Designing a miniprotein binder for an ArsR-type helix-turn-helix protein

The target is an HTH arsR-type domain-containing protein from the DPANN group of archaea, and the sequence used may be one domain of it.

Target sequence: MDTLNVERSFIDRIGKIVKQWGLGEPAGRVWATLLFSERSLSQRQIAEKTGYSLSLVSPSLKILEKLDMVRSIRGQGKEKLYEQAVSFVEAFGTLIKRFVEQDVKPLIAQLEGVSKTVNATKRRNLRKLAREYRHLEEGLRAFSSEGLVKSMAPEKVGRPTT

The site is largely helical. It combines a hydrophobic surface, including target F88, F92, L140 and F143, with a helix bearing F10, R13, K16 and W21. The binder has 93 residues and meets the site mainly through its first two helices.

Starting binder: MEFLRKLVSFIKSIHNSENPIFREIINFFLDAIYVLLVIFYFEGKDKVKEALEIIEELKKDVDKSGKSEEVSKTLDELIEYAKIMIEILEKEE

All structures and outcomes here are computed rather than measured, so read every effect on binding as a prediction. Each mutant is made from the baseline, the best design so far, and compared with it. Edits always name binder residues.

What do F22T and K91R do? Binder F22, in helix 2, rests on target E132, Y133 and L136, while K91, in helix 4, touches target M1.

Result: The mutant scores level with the baseline and is not kept. T22 only grazes target L136, and R91 only grazes M1. These contacts may be dispensable, though the edits could offset each other.

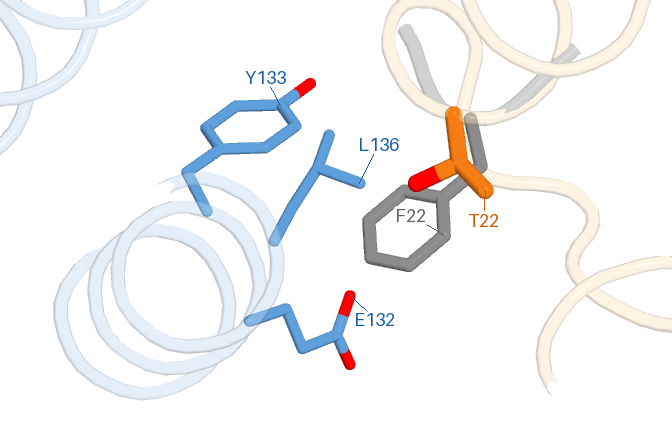
F22T with target E132, Y133 and L136, showing the old side chain in gray, the new one in orange and target residues in blue. Each close-up shows one of several predicted models, with close polar atoms joined by dashes; the discussion ignores those that don't recur across predictions.

How do E24Q and Y81E fare? Binder E24, in helix 2, lies against target F99 and near the like-charged D103. Y81, in helix 4, hydrogen-bonds to target R13.

Result: Predicted affinity rises, and both edits enter the baseline. Q24 skims target F99, E81 forms a salt bridge with R13, and binder D31 gains a hydrogen bond to target W21. Less repulsion and a new charge pair could each help.

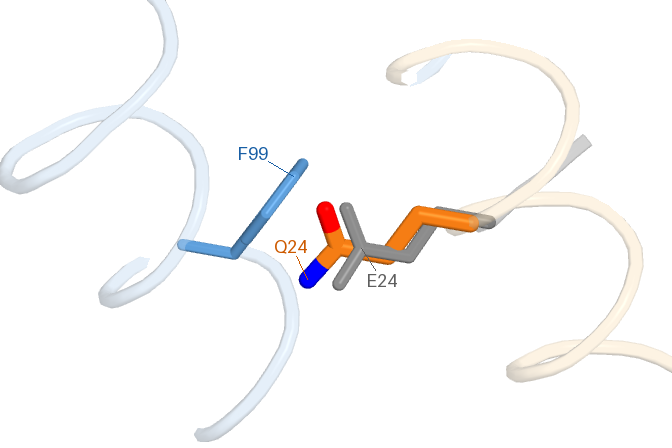
E24Q beside target F99.

What happens with K6P, L7K and F29M? In helix 1, binder K6 touches target F143, and L7 touches F92 and F143. F29, in helix 2, nestles among target F92, I96, L140 and F143.

Result: The mutant scores far below the baseline, and the model cannot place it reliably. A proline in a helix, a charge against hydrophobic residues and a lost ring are all plausible causes.

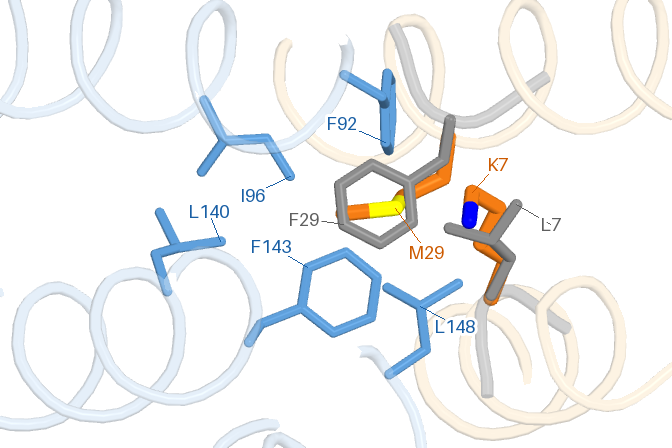
F29M and L7K with target F92, I96, L140, F143 and L148.

How does helix 2 take I21E, Q24E and Y34F? Binder I21 contacts target F99, L107 and Y133, Q24 skims F99, and Y34 lies along R13, I14 and I17.

Result: This mutant is inferior by the score. F34 keeps the same partners, but E21 merely brushes target Y133 and E24 has no lasting contact. Acidic side chains probably suit this mostly nonpolar patch poorly.

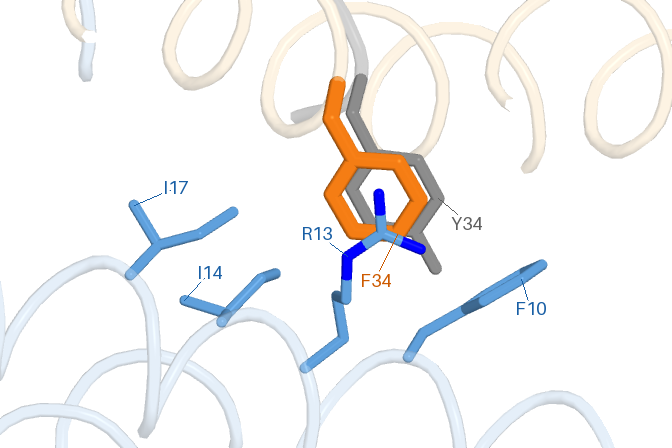
Y34F with target F10, R13, I14 and I17.

What does F28T do alone? Binder F28, in helix 2, presses on target W21, F92, L95 and I96.

Result: It scores above the baseline and is carried forward. T28 retains only target W21 and F92, while binder F29 loses target I96 and binder D31 loses its hydrogen bond to W21. These losses do not explain the gain, though the ring may have been crowded.

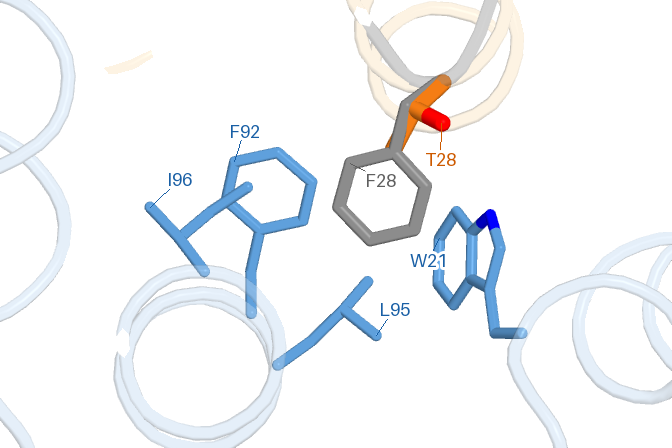
F28T with target W21, F92, L95 and I96.

What about Y34F with V35L? Binder Y34 lies along target R13, I14 and I17, and its neighbor V35 sits against I14 and F88.

Result: Predicted affinity falls sharply. F34 loses target I14, while L35 adds I17 and W21 to the valine's partners. The longer leucine may overfill this space despite touching more.

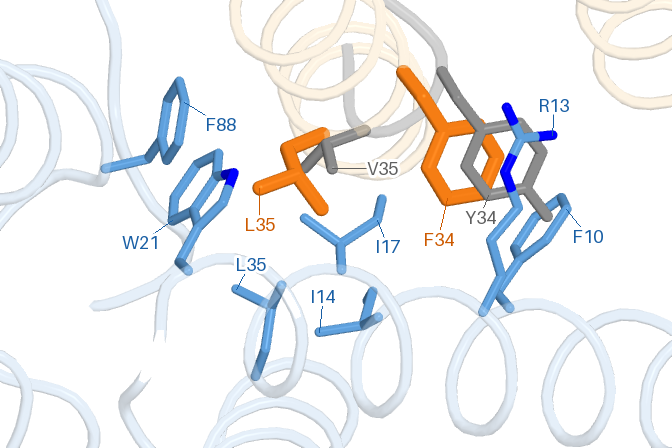
V35L and Y34F with target F10, R13, I14, I17, W21, L35 and F88.

What comes of I39Y, F40Y and I88D? In helix 2, binder I39 touches target L35 and F88, and F40 has no stable contact. I88, in helix 4, grazes target V6.

Result: The mutant is superior by the score, and all three edits join the baseline. The binder shifts position. Y39 reaches target F10 and F88 plus P154, K156 and V157 in the C-terminal loop, while Y40 still makes no stable contact. D88 hydrogen-bonds to the backbone of target M1, and Q24 to that of target Q20. Holding both ends of the target chain may account for the gain.

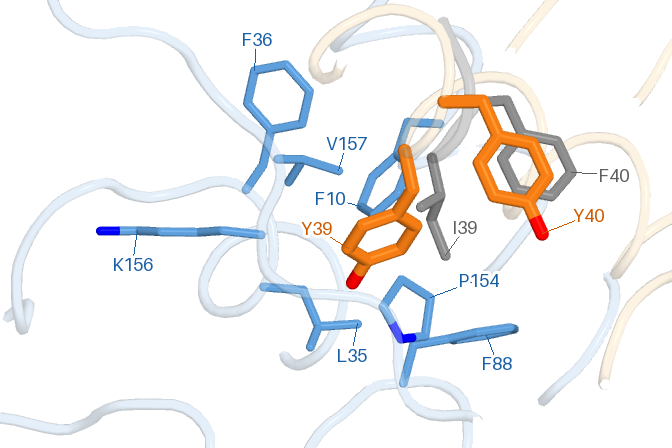
I39Y and F40Y with target F10, L35, F36, F88, P154, K156 and V157.

How do F42L, D88L and L89Q compare? Binder F42, in helix 2, contacts target V6, F36, V157 and G158. D88 bonds to target M1, and its neighbor L89 has no regular partner.

Result: The mutant scores far below the baseline, and the binder moves. L42 touches only target L35 and F36, L88 settles on V6, and Q89 stays unengaged. Releasing both the loop and M1 is a likely cause.

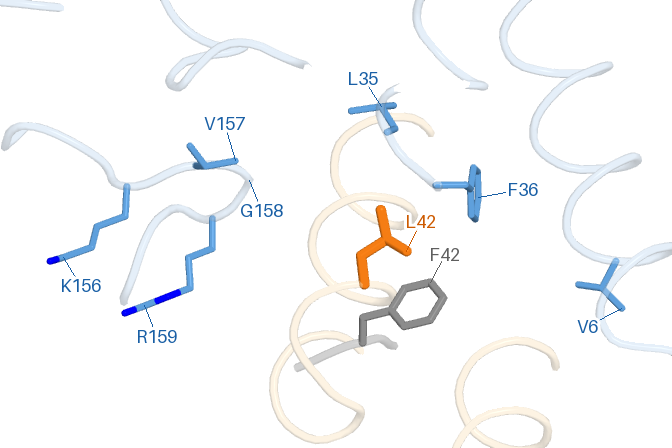
F42L with target V6, L35, F36, K156, V157, G158 and R159.

What follows from Y34W, F42H and E43R? Binder Y34 now rests on target S9 and R13, F42 spans V6, F36, V157 and G158, and E43 brushes P154 and E155.

Result: Predicted affinity falls. W34 adds target F10, but H42 keeps only V157 and R43 has no lasting contact. Histidine may be too polar to replace the phenyl ring, although no edit is isolated.

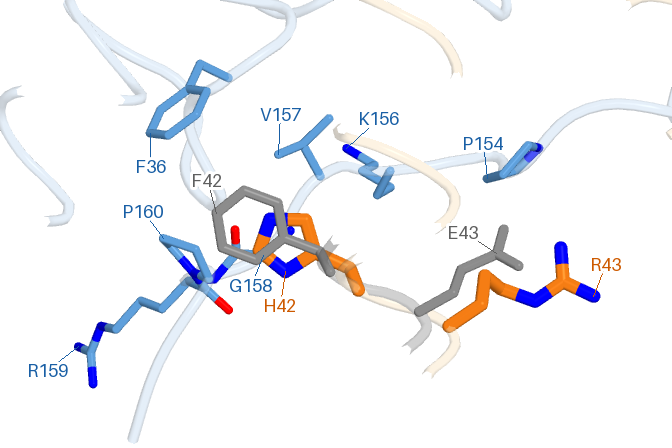
F42H and E43R with target F36, P154, K156, V157, G158, R159 and P160.

What is the effect of F10H and F42M? Binder F10, in helix 1, lies on target L136, G139, L140 and F143, while F42 links V6 and F36 with the loop.

Result: The mutant scores below the baseline. H10 loses target L136, and M42 retains only F36. Reduced hydrophobic contact at either position could be responsible.

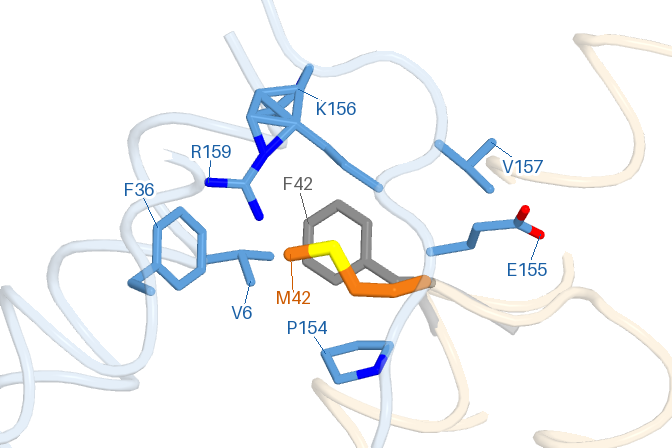
F42M with target V6, F36, P154, E155, K156, V157 and R159.

Where do N27E and Y34F lead? Binder N27, in helix 2, has no steady partner, and Y34 touches target S9 and R13.

Result: Predicted affinity is essentially unchanged, and the baseline stays. E27 forms a salt bridge with target K16 and a hydrogen bond to Q20, while F34 keeps the tyrosine's contacts. Either both edits are neutral or they cancel.

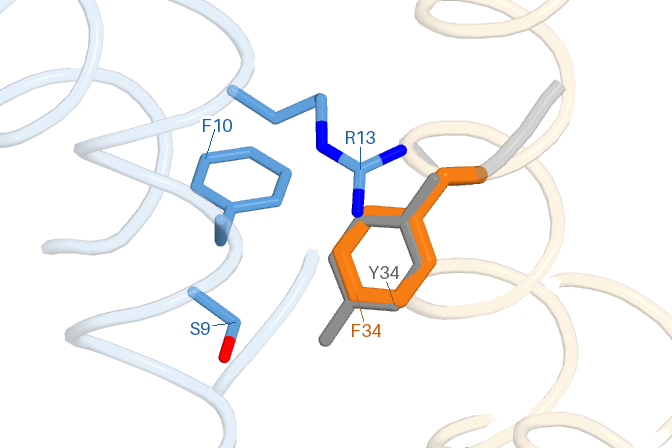
Y34F with target S9, F10 and R13.

What does Y34F do by itself? It removes the hydroxyl from the ring lying on target S9 and R13.

Result: It ties with the baseline and is not adopted. The contacts persist, so the hydroxyl seems unnecessary. This points to V35L as the trouble in their earlier pairing, though that baseline sat differently.

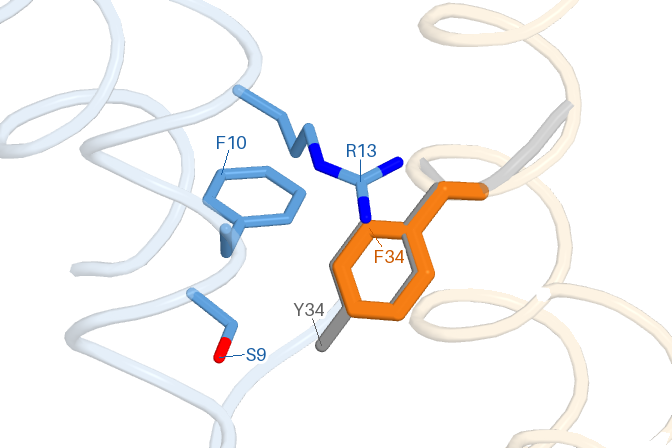
Y34F alone, with target S9, F10 and R13.

And N27E by itself? The binder's asparagine has no consistent contact to give up.

Result: The score is again about even, and the edit is left out. E27 bonds to target K16 and Q20 as before. Exposed polar pairs often barely repay the cost of shedding water, which may apply here.

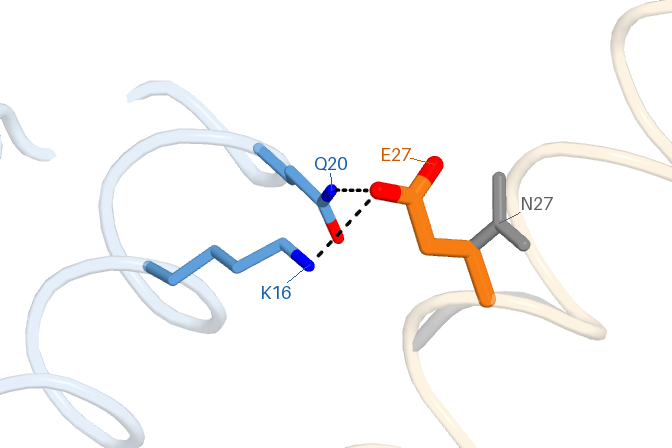
N27E with target K16 and Q20.

How does F3L fare? Binder F3, in helix 1, sits among target V89, F92, F143 and M152.

Result: The mutant is inferior by the score. L3 no longer reaches target M152, and binder T28 loses target F92, although L7 gains it. Leucine probably fills this hydrophobic pocket less well than the ring.

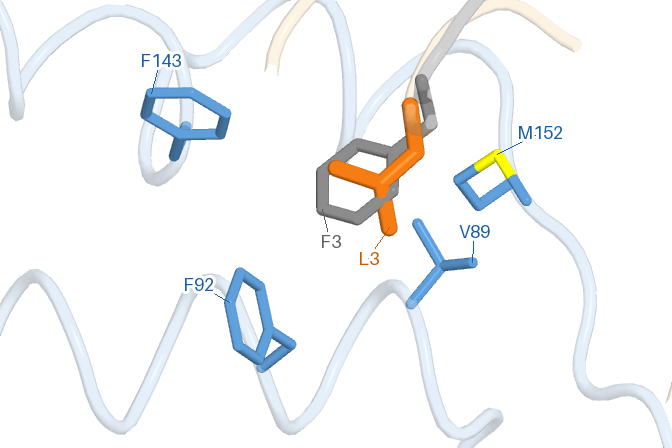
F3L with target V89, F92, F143 and M152.

What do Q24E, E43Q and D88E do together? Binder Q24 and D88 bond to the target backbone at Q20 and M1 respectively, and E43 brushes target P154 and E155.

Result: Predicted affinity falls, and the binder shifts. E24 only skims target F99, Q43 and E88 lack stable contacts, and binder T28 loses a hydrogen bond to target W21. The two lost backbone bonds may matter most, and keeping the negative charge at 88 does not preserve its bond.

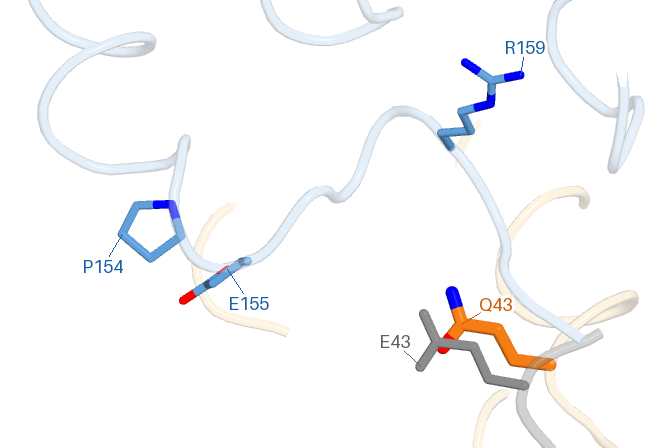
E43Q with target P154, E155 and R159.

What happens with F42Y? Binder F42 contacts target V6, F36, V157 and G158.

Result: The mutant scores on a par with the baseline, which stands. Y42 keeps target V6, F36 and V157 and trades G158 for R159. A six-membered aromatic ring seems to suit this spot, with or without a hydroxyl.

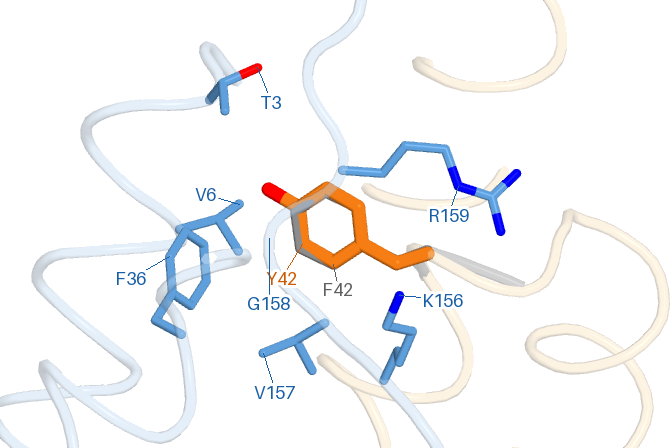
F42Y with target T3, V6, F36, K156, V157, G158 and R159.

What about Y34F with L36M? Binder Y34 rests on target S9 and R13, and L36, also in helix 2, lightly touches F88, V89 and P154.

Result: Predicted affinity holds steady, so neither edit is kept. F34 has the same partners, and M36 packs more firmly on target F88 and V89. Position 36 appears to tolerate either nonpolar side chain.

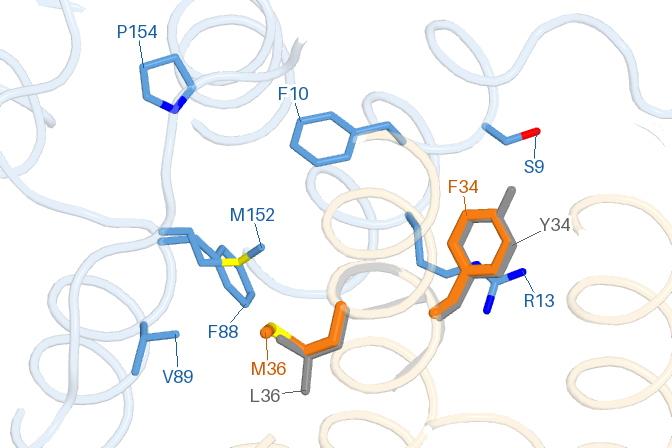
Y34F and L36M with target S9, F10, R13, F88, V89, M152 and P154.

What does D88I, a return to the starting residue, do? Binder D88 lies against target M1 and hydrogen-bonds to its backbone.

Result: It scores below the baseline. I88 touches target V6 instead, the binder shifts, and Q24 and T28 lose their hydrogen bonds to target Q20 and W21. This single edit suggests that aspartate helps position the whole binder, consistent with the shifts in the mutants carrying leucine or glutamate here.

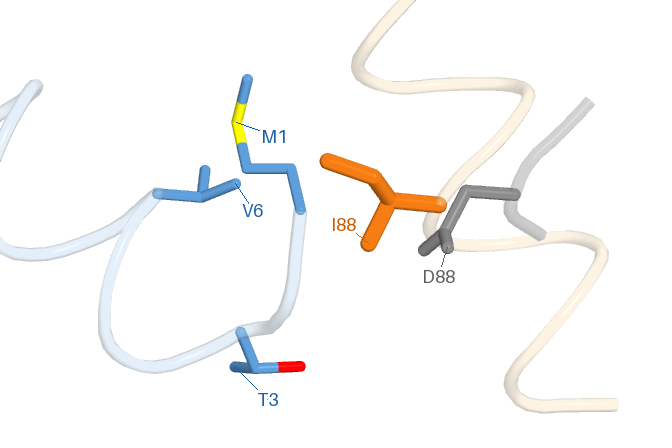
D88I with target M1, T3 and V6.

The best design overall carries E24Q, F28T, I39Y, F40Y, Y81E and I88D. It scores far above the start, and its interface is predicted with confidence.

Final binder: MEFLRKLVSFIKSIHNSENPIFRQIINTFLDAIYVLLVYYYFEGKDKVKEALEIIEELKKDVDKSGKSEEVSKTLDELIEEAKIMIEDLEKEE

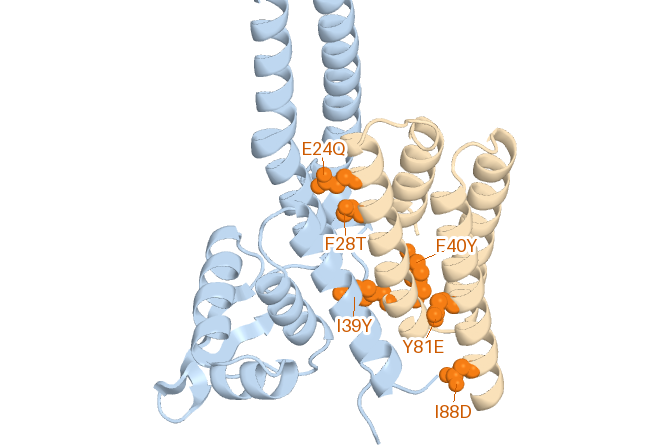
The final complex, with the target in pale blue, the binder in pale orange and side chains that differ from the start as orange spheres.

For this target, the predictions favor large hydrophobic side chains at binder positions 3, 10 and 29, covering the surface around target F92, L140 and F143. Of these, only F3 is tested alone. They favor a small threonine at 28 beside target W21 and probably a compact valine at 35. Tyrosine at 39 and phenylalanine or tyrosine at 42 reach the target's C-terminal loop, while aspartate at 88 and neutral glutamine at 24 bond to its backbone.

Position 34 accepts phenylalanine or tyrosine, and an added salt bridge from 27 brings no predicted gain. The predictions argue against shrinking F3 or replacing D88. Less certainly, since those edits come in groups, they also disfavor acids at 21 and 24, proline or added charge on the contact face of helix 1, extra bulk at 35, and leucine, methionine or histidine at 42.